Student: The target is a translation elongation factor EFG/EF2 domain-containing protein from Actinomycetes.

Its sequence: MNTEPRTFPPRPIRGLRARFVRQFSCPSDFADVTVDFEPWEDGFTFEVDREATVVNDPGPRELAAYHAALAAGMREELAELAESASGGGLVVAVAVVVRRTVVHDVDSHAGAFHRAGRLVVREAFDQAYGGPSRPERRRAAPSR

The starting nanobody: EVQLVESGGGLVQAGGSLRLSCVASGITLSGKWLAWYRQPPGNERDWVATIGDGLIVYADSVKGRFTVSRDNAKNTLYLQMNSLEPEDTATYYCWDMDNDIWGQGTLVTVSS

Folding the sequences together gives this model.
Amino acid sequence: MNTEPRTFPPRPIRGLRARFVRQFSCPSDFADVTVDFEPWEDGFTFEVDREATVVNDPGPRELAAYHAALAAGMREELAELAESASGGGLVVAVAVVVRRTVVHDVDSHAGAFHRAGRLVVREAFDQAYGGPSRPERRRAAPSR
Amino acid sequence: EVQLVESGGGLVQAGGSLRLSCVASGITLSGKWLAWYRQPPGNERDWVATIGDGLIVYADSVKGRFTVSRDNAKNTLYLQMNSLEPEDTATYYCWDMDNDIWGQGTLVTVSS
């Protein structure tokens, strides 16, 4: 058990909400998403449910950019978690399905959704594997 | 044997352009999730752009000025940087997220 690679997600994780809001900083940030993590074939698959809800819809071009940023942040966090998984490693085998997107007409932007993507994956990982022995996080870029 | 090598950095005046290249060896970039990051002097690394699964997305600070592209035949990831500003001064890194490999970085300095 402990010597085999972990597969993310180990079971469906549904209705997971991530809210990234920073209104005291410059620039302000707002992203609020609800996603499902479904076990799937090896790799990272990202889709938006055809019945997904969108609050304060910014139009299809901006919405697609926010979802692409969300996917990018999710993929990045999964890569960092996979590297940090000592012992057996981590096998990413997931389909992410977006269920709900909330947009703020002033504070939402690609960077906010990118951060929300990293946060929601971190939350999913903690929910799936929570405990003091979790893999330690590593930085995405080397130091110089 | 497996590595990513960035090139194309240098000193440029504000308003200028540079094209960065990230050449892979020992792995194939086709079909991979790839990103550009940058680290300004004395600061944390910042996300620049990501390409993967038919998606291309940019950080707000570079949107409209930078273009990422991939040439699968040359196994190379590119970052075209136009209308450069002093705030773009940083070491630029490419990242293959599927193989979890980073390049060594190339320094871009934009003078006022």

Tutor: All structures and binding outcomes here are computed predictions, not measurements.

Student: Numbering sequentially along each chain, would you expect W33M to destabilise the complex?

Tutor: Yes, it is likely to be greatly destabilised. Trp33, in the binder's CDR1, rests against the target's Phe44, Ala71 and Arg75. With methionine, no reliable pose emerges. A thin, flexible chain probably cannot replace the broad indole ring.

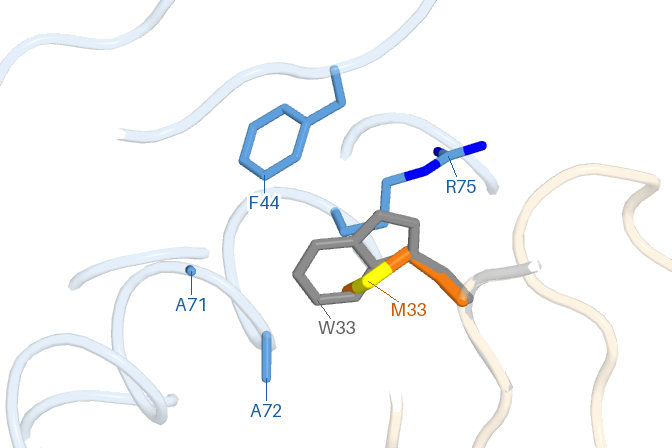
W33M overlaid on the earlier pose, with the old side chain gray, the new one orange, and target Phe44, Ala71, Ala72 and Arg75 blue. The close-ups each come from a single predicted structure, whose polar contacts are dashed; the text counts only contacts that most of the models share.

Student: Where does Y58I stand relative to the incumbent, our best design so far?

Tutor: Far behind in predicted binding. Tyr58, in CDR2, only grazes target Ala110, yet the isoleucine candidate cannot be placed confidently. That faint contact doesn't explain the loss.

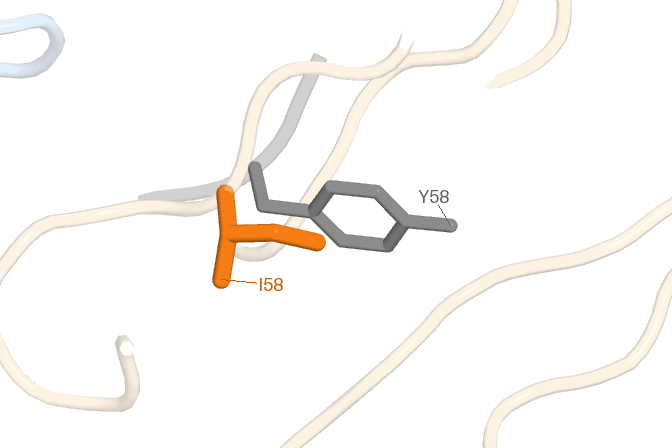
Y58I, with no target residue near enough to draw.

Student: I'm thinking about W33E. Is it worth it?

Tutor: Probably not; binding is predicted to fall sharply. Glutamate puts a charge where the ring covered target Phe44, Ala71 and Arg75, and the pose becomes uncertain. Any attraction to that arginine apparently cannot make up for the lost packing.

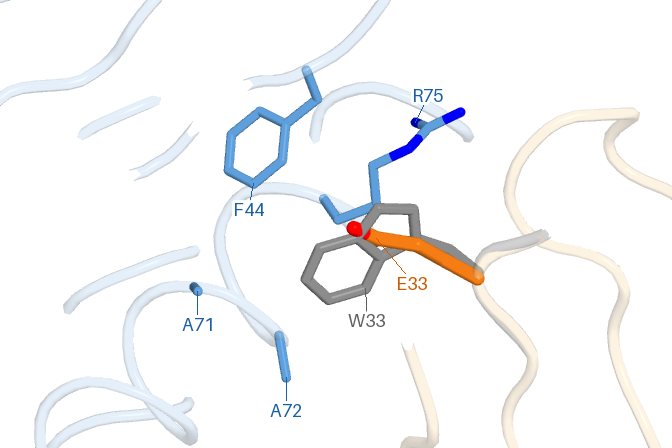
W33E on the earlier pose, beside target Phe44, Ala71, Ala72 and Arg75.

Student: True or false: D53R makes the nanobody a weaker binder.

Tutor: True, it is predicted to be much weaker. Asp53, in CDR2, just brushes target Phe46, and arginine leaves no convincing complex. The added length or reversed charge may matter, but the contacts don't say.

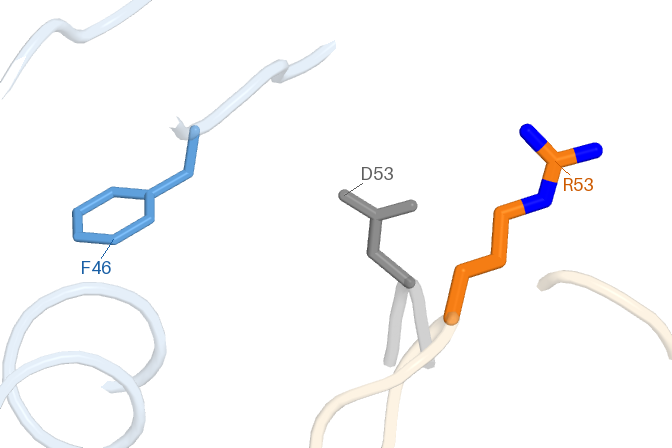
D53R on the earlier pose, beside target Phe46.

Student: Would you keep the D98N candidate or drop it?

Tutor: Drop it; modelled binding suffers badly. Asp98, in CDR3, forms a salt bridge with target Arg75. Asparagine, similar in size but neutral, hardly meets that arginine. The pose shifts, and binder Met97 loses its packing against target Glu76, suggesting that the charge helps anchor the loop.

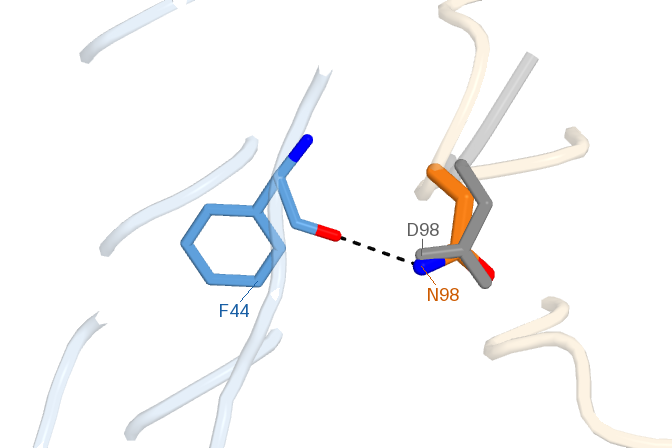
D98N near target Phe44, with the old binder overlaid on the new pose.

Student: Would you expect D98E to destabilise the complex?

Tutor: Yes, the predicted loss is large. Glutamate keeps the charge that pairs with target Arg75, but yields no trustworthy pose. It is one carbon longer, so the salt bridge probably depends on reach as well.

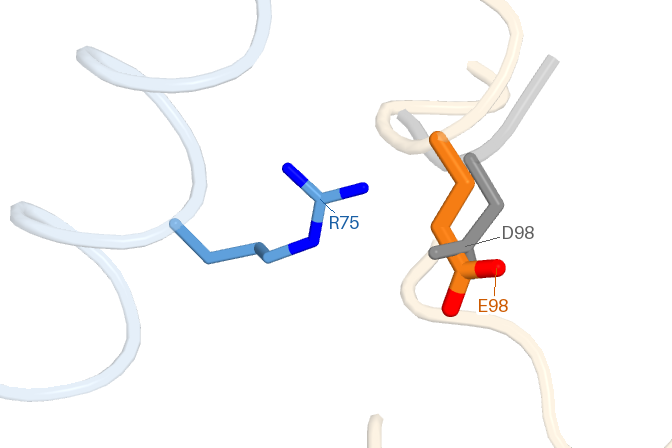
D98E on the earlier pose, beside target Arg75.

Student: Where does M97I stand against the incumbent?

Tutor: Ahead in predicted binding, so it becomes the incumbent. Met97, in CDR3, lies against target Arg75, Glu76 and Ala79, with a backbone hydrogen bond to Arg75. Isoleucine retains only the packing with Arg75 and Glu76, and binder Trp102 loses contact with target Pro142. Those losses don't explain a gain, though a stiffer, branched side chain may cost less to hold in place.

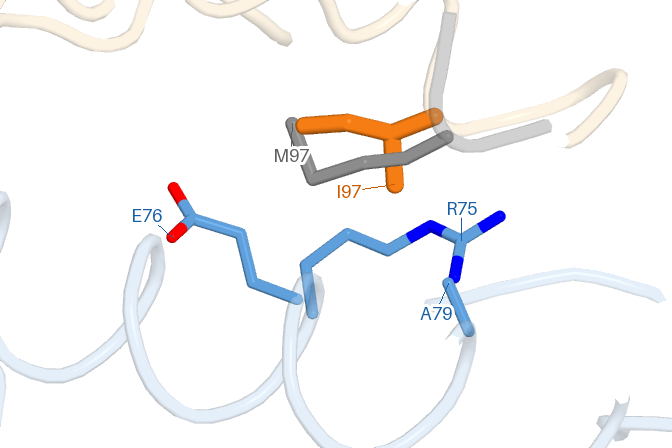
M97I with target Arg75, Glu76 and Ala79.

Student: Is L55I worth adding on top of M97I?

Tutor: Not for binding; little change is expected. Either side chain at this CDR2 position touches target Ala68, which seems indifferent to the branching. The incumbent keeps Leu55.

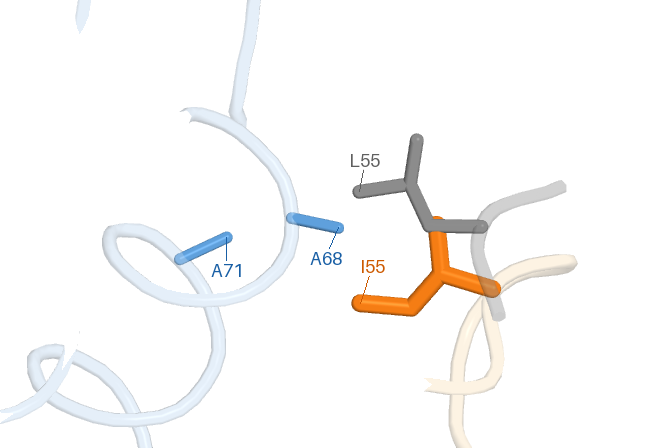
L55I with target Ala68 and Ala71.

Student: True or false: W33R weakens binding.

Tutor: True, and severely in the prediction. The ring's contacts with target Phe44, Ala71 and Arg75 give way to an unresolved pose. Arginine lacks that aromatic face, and its charge might also repel Arg75.

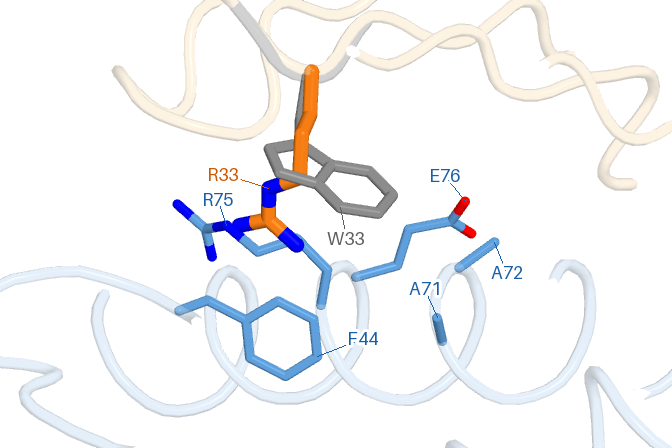
W33R on the earlier pose, beside target Phe44, Ala71, Ala72, Arg75 and Glu76.

Student: Would you keep V57M or drop it?

Tutor: Drop it; predicted binding falls steeply. Val57, in CDR2, sits against target Ala68 and Ala69, while the methionine candidate has no dependable placement. Alanines let a binder come close to the helix, which may leave no room for a longer chain.

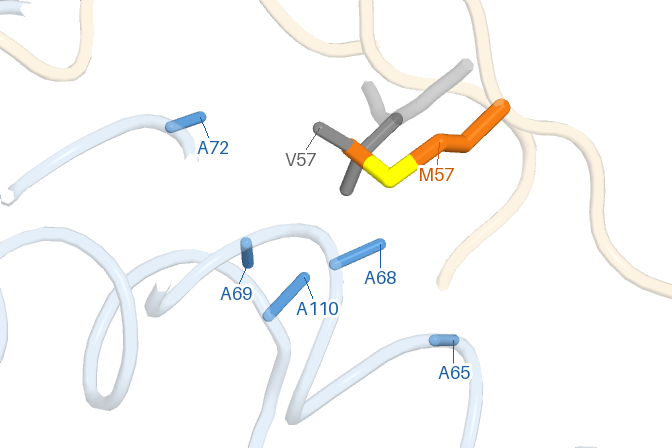
V57M with target Ala65, Ala68, Ala69, Ala72 and Ala110.

Student: Would T50L destabilise the complex?

Tutor: Yes, it is expected to be far less stable. In the incumbent, CDR2's Thr50 touches target Ala72 and hydrogen-bonds to Glu76. Leucine gives no clear pose, plausibly because it is bulkier and has no hydroxyl for that bond.

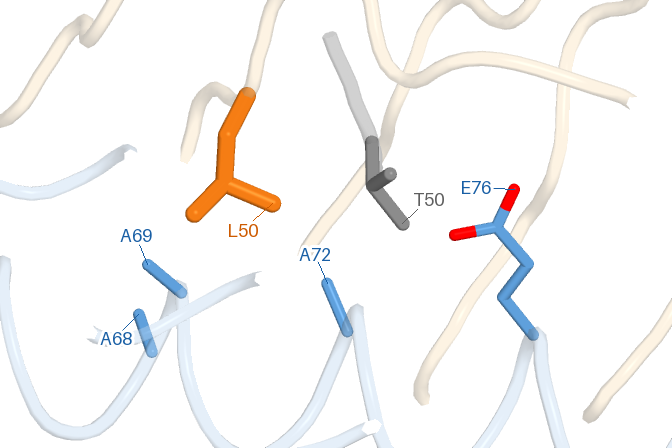
T50L with target Ala68, Ala69, Ala72 and Glu76.

Student: With Ile97 in the binder, where does D98E stand?

Tutor: Behind the incumbent in predicted binding. This time there is a pose, and the salt bridge to target Arg75 dwindles to a glancing contact. Binder Trp33 gains packing with target Ala72, and binder Arg45 with target Arg139, apparently without compensating. Aspartate's shorter reach again seems to fit better.

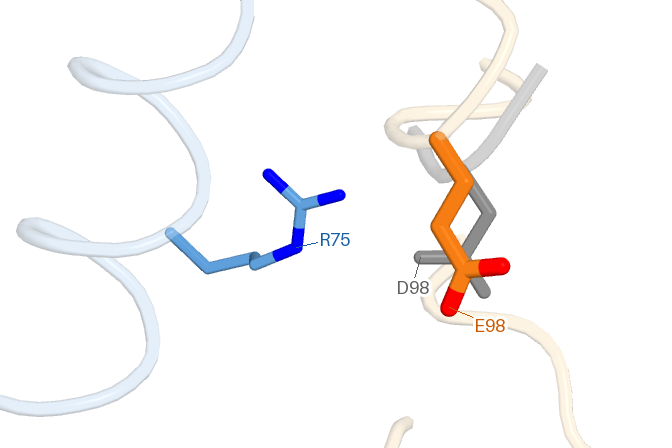
D98E with target Arg75.

Student: I'm considering T50W. Is that swap worthwhile?

Tutor: Probably not; a large drop in binding is predicted. Threonine's contact with target Ala72 and bond to Glu76 give way to an uncertain complex. As with leucine, extra bulk and the missing hydroxyl are both possible causes.

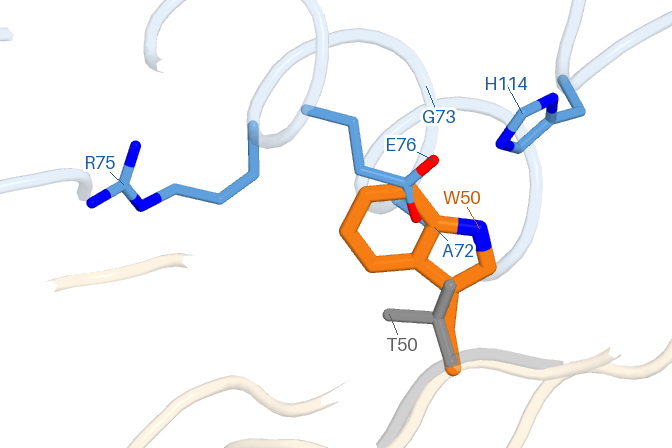
T50W on the earlier pose, beside target Ala72, Gly73, Arg75, Glu76 and His114.

Student: True or false: W33L makes a weaker binder.

Tutor: True, far weaker as modelled, with no credible pose. Leucine is hydrophobic, but probably too small to span target Phe44, Ala71 and Arg75 as tryptophan does.

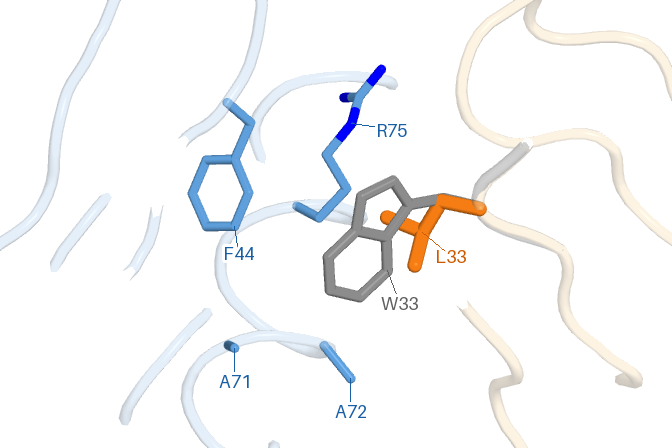
W33L on the earlier pose, beside target Phe44, Ala71, Ala72 and Arg75.

Student: Would you keep or drop I97K?

Tutor: Drop it; expected binding is much poorer. Isoleucine nestles against target Arg75 and Glu76, whereas lysine leaves the placement in doubt. Methionine and isoleucine both fit here, so the site probably prefers nonpolar packing to a positive charge beside Arg75.

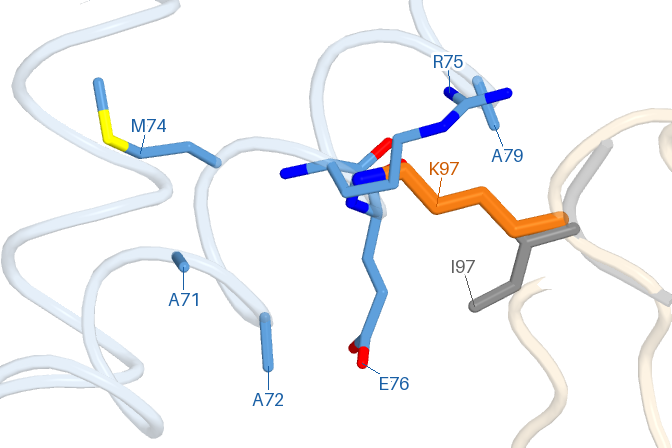
I97K on the earlier pose, beside target Ala71, Ala72, Met74, Arg75, Glu76 and Ala79.

Student: Would you expect W33Q to destabilise the complex?

Tutor: Yes, heavily, according to the prediction. Glutamine offers a polar amide where the ring met target Phe44, Ala71 and Arg75, and no firm pose results. Nonpolar, charged and polar replacements all fare poorly, which points to the ring's size and shape.

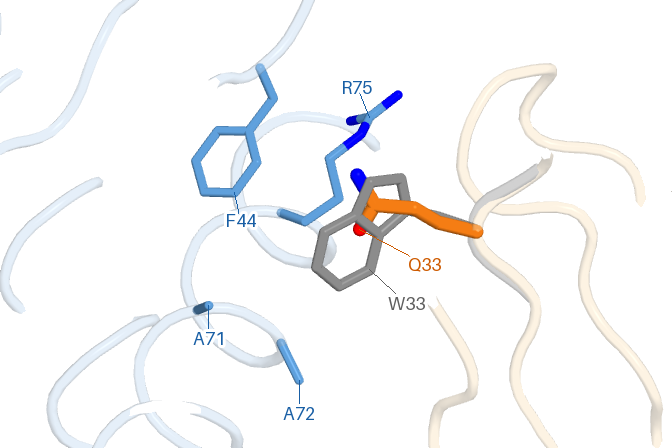
W33Q on the earlier pose, beside target Phe44, Ala71, Ala72 and Arg75.

Student: Where does V57A stand relative to the incumbent?

Tutor: Ahead in predicted binding, so the swap is kept. Alanine still meets target Ala68 and Ala69, although binder Leu55 loses its packing with target Ala68, and binder Trp95 with target Glu80. Given methionine's poor showing, a smaller side chain may sit more comfortably against this helix.

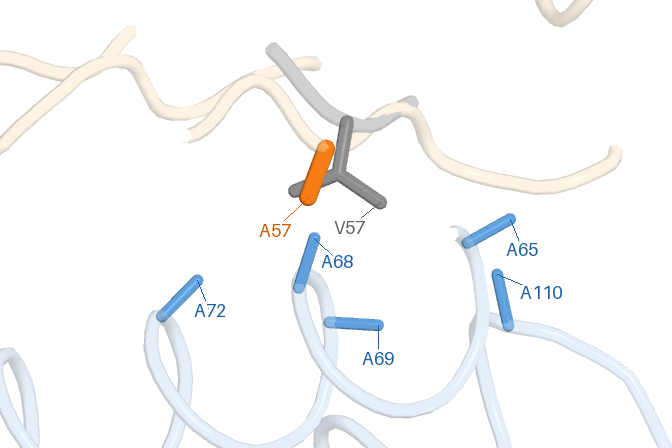
V57A with target Ala65, Ala68, Ala69, Ala72 and Ala110.

Student: Which design is best overall?

Tutor: The one carrying M97I and V57A. It has a confidently modelled interface and is predicted to bind far better than the start.

Its sequence: EVQLVESGGGLVQAGGSLRLSCVASGITLSGKWLAWYRQPPGNERDWVATIGDGLIAYADSVKGRFTVSRDNAKNTLYLQMNSLEPEDTATYYCWDIDNDIWGQGTLVTVSS

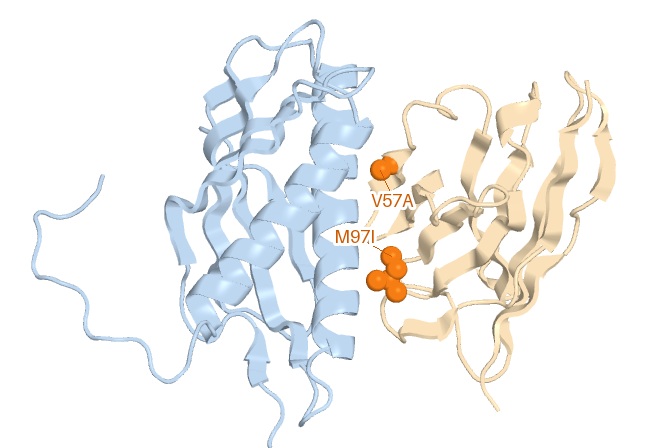
The whole final complex, with the target pale blue, the binder pale orange, and the side chains from M97I and V57A as orange spheres.

Student: What does this target want from a binder?

Tutor: The predictions favor a close fit along the target's helix from Ala68 to Ala79. Around target Arg75, they favor three binder residues: Trp33, whose ring also covers target Phe44 and Ala71; Asp98, with the charge and length for a salt bridge; and nonpolar, branched Ile97. Facing the helix's alanines, they favor small binder side chains: Ala57, and Thr50 with its hydroxyl for target Glu76. Binder position 55 accepts leucine or isoleucine.

In the final model, binder Tyr37 also hydrogen-bonds to target Glu76 and Arg118, binder Asp60 bonds to the target loop at His109, binder Lys63 pairs with target Glu62, and binder Trp47 and Trp95 add packing. No swap tests those positions.

The predictions argue against replacing the binder's Trp33, neutralising or lengthening Asp98, adding bulk at 50 or 57, and putting lysine at 97. They also disfavor D53R and Y58I, so a residue that scarcely touches the target is not necessarily free to change.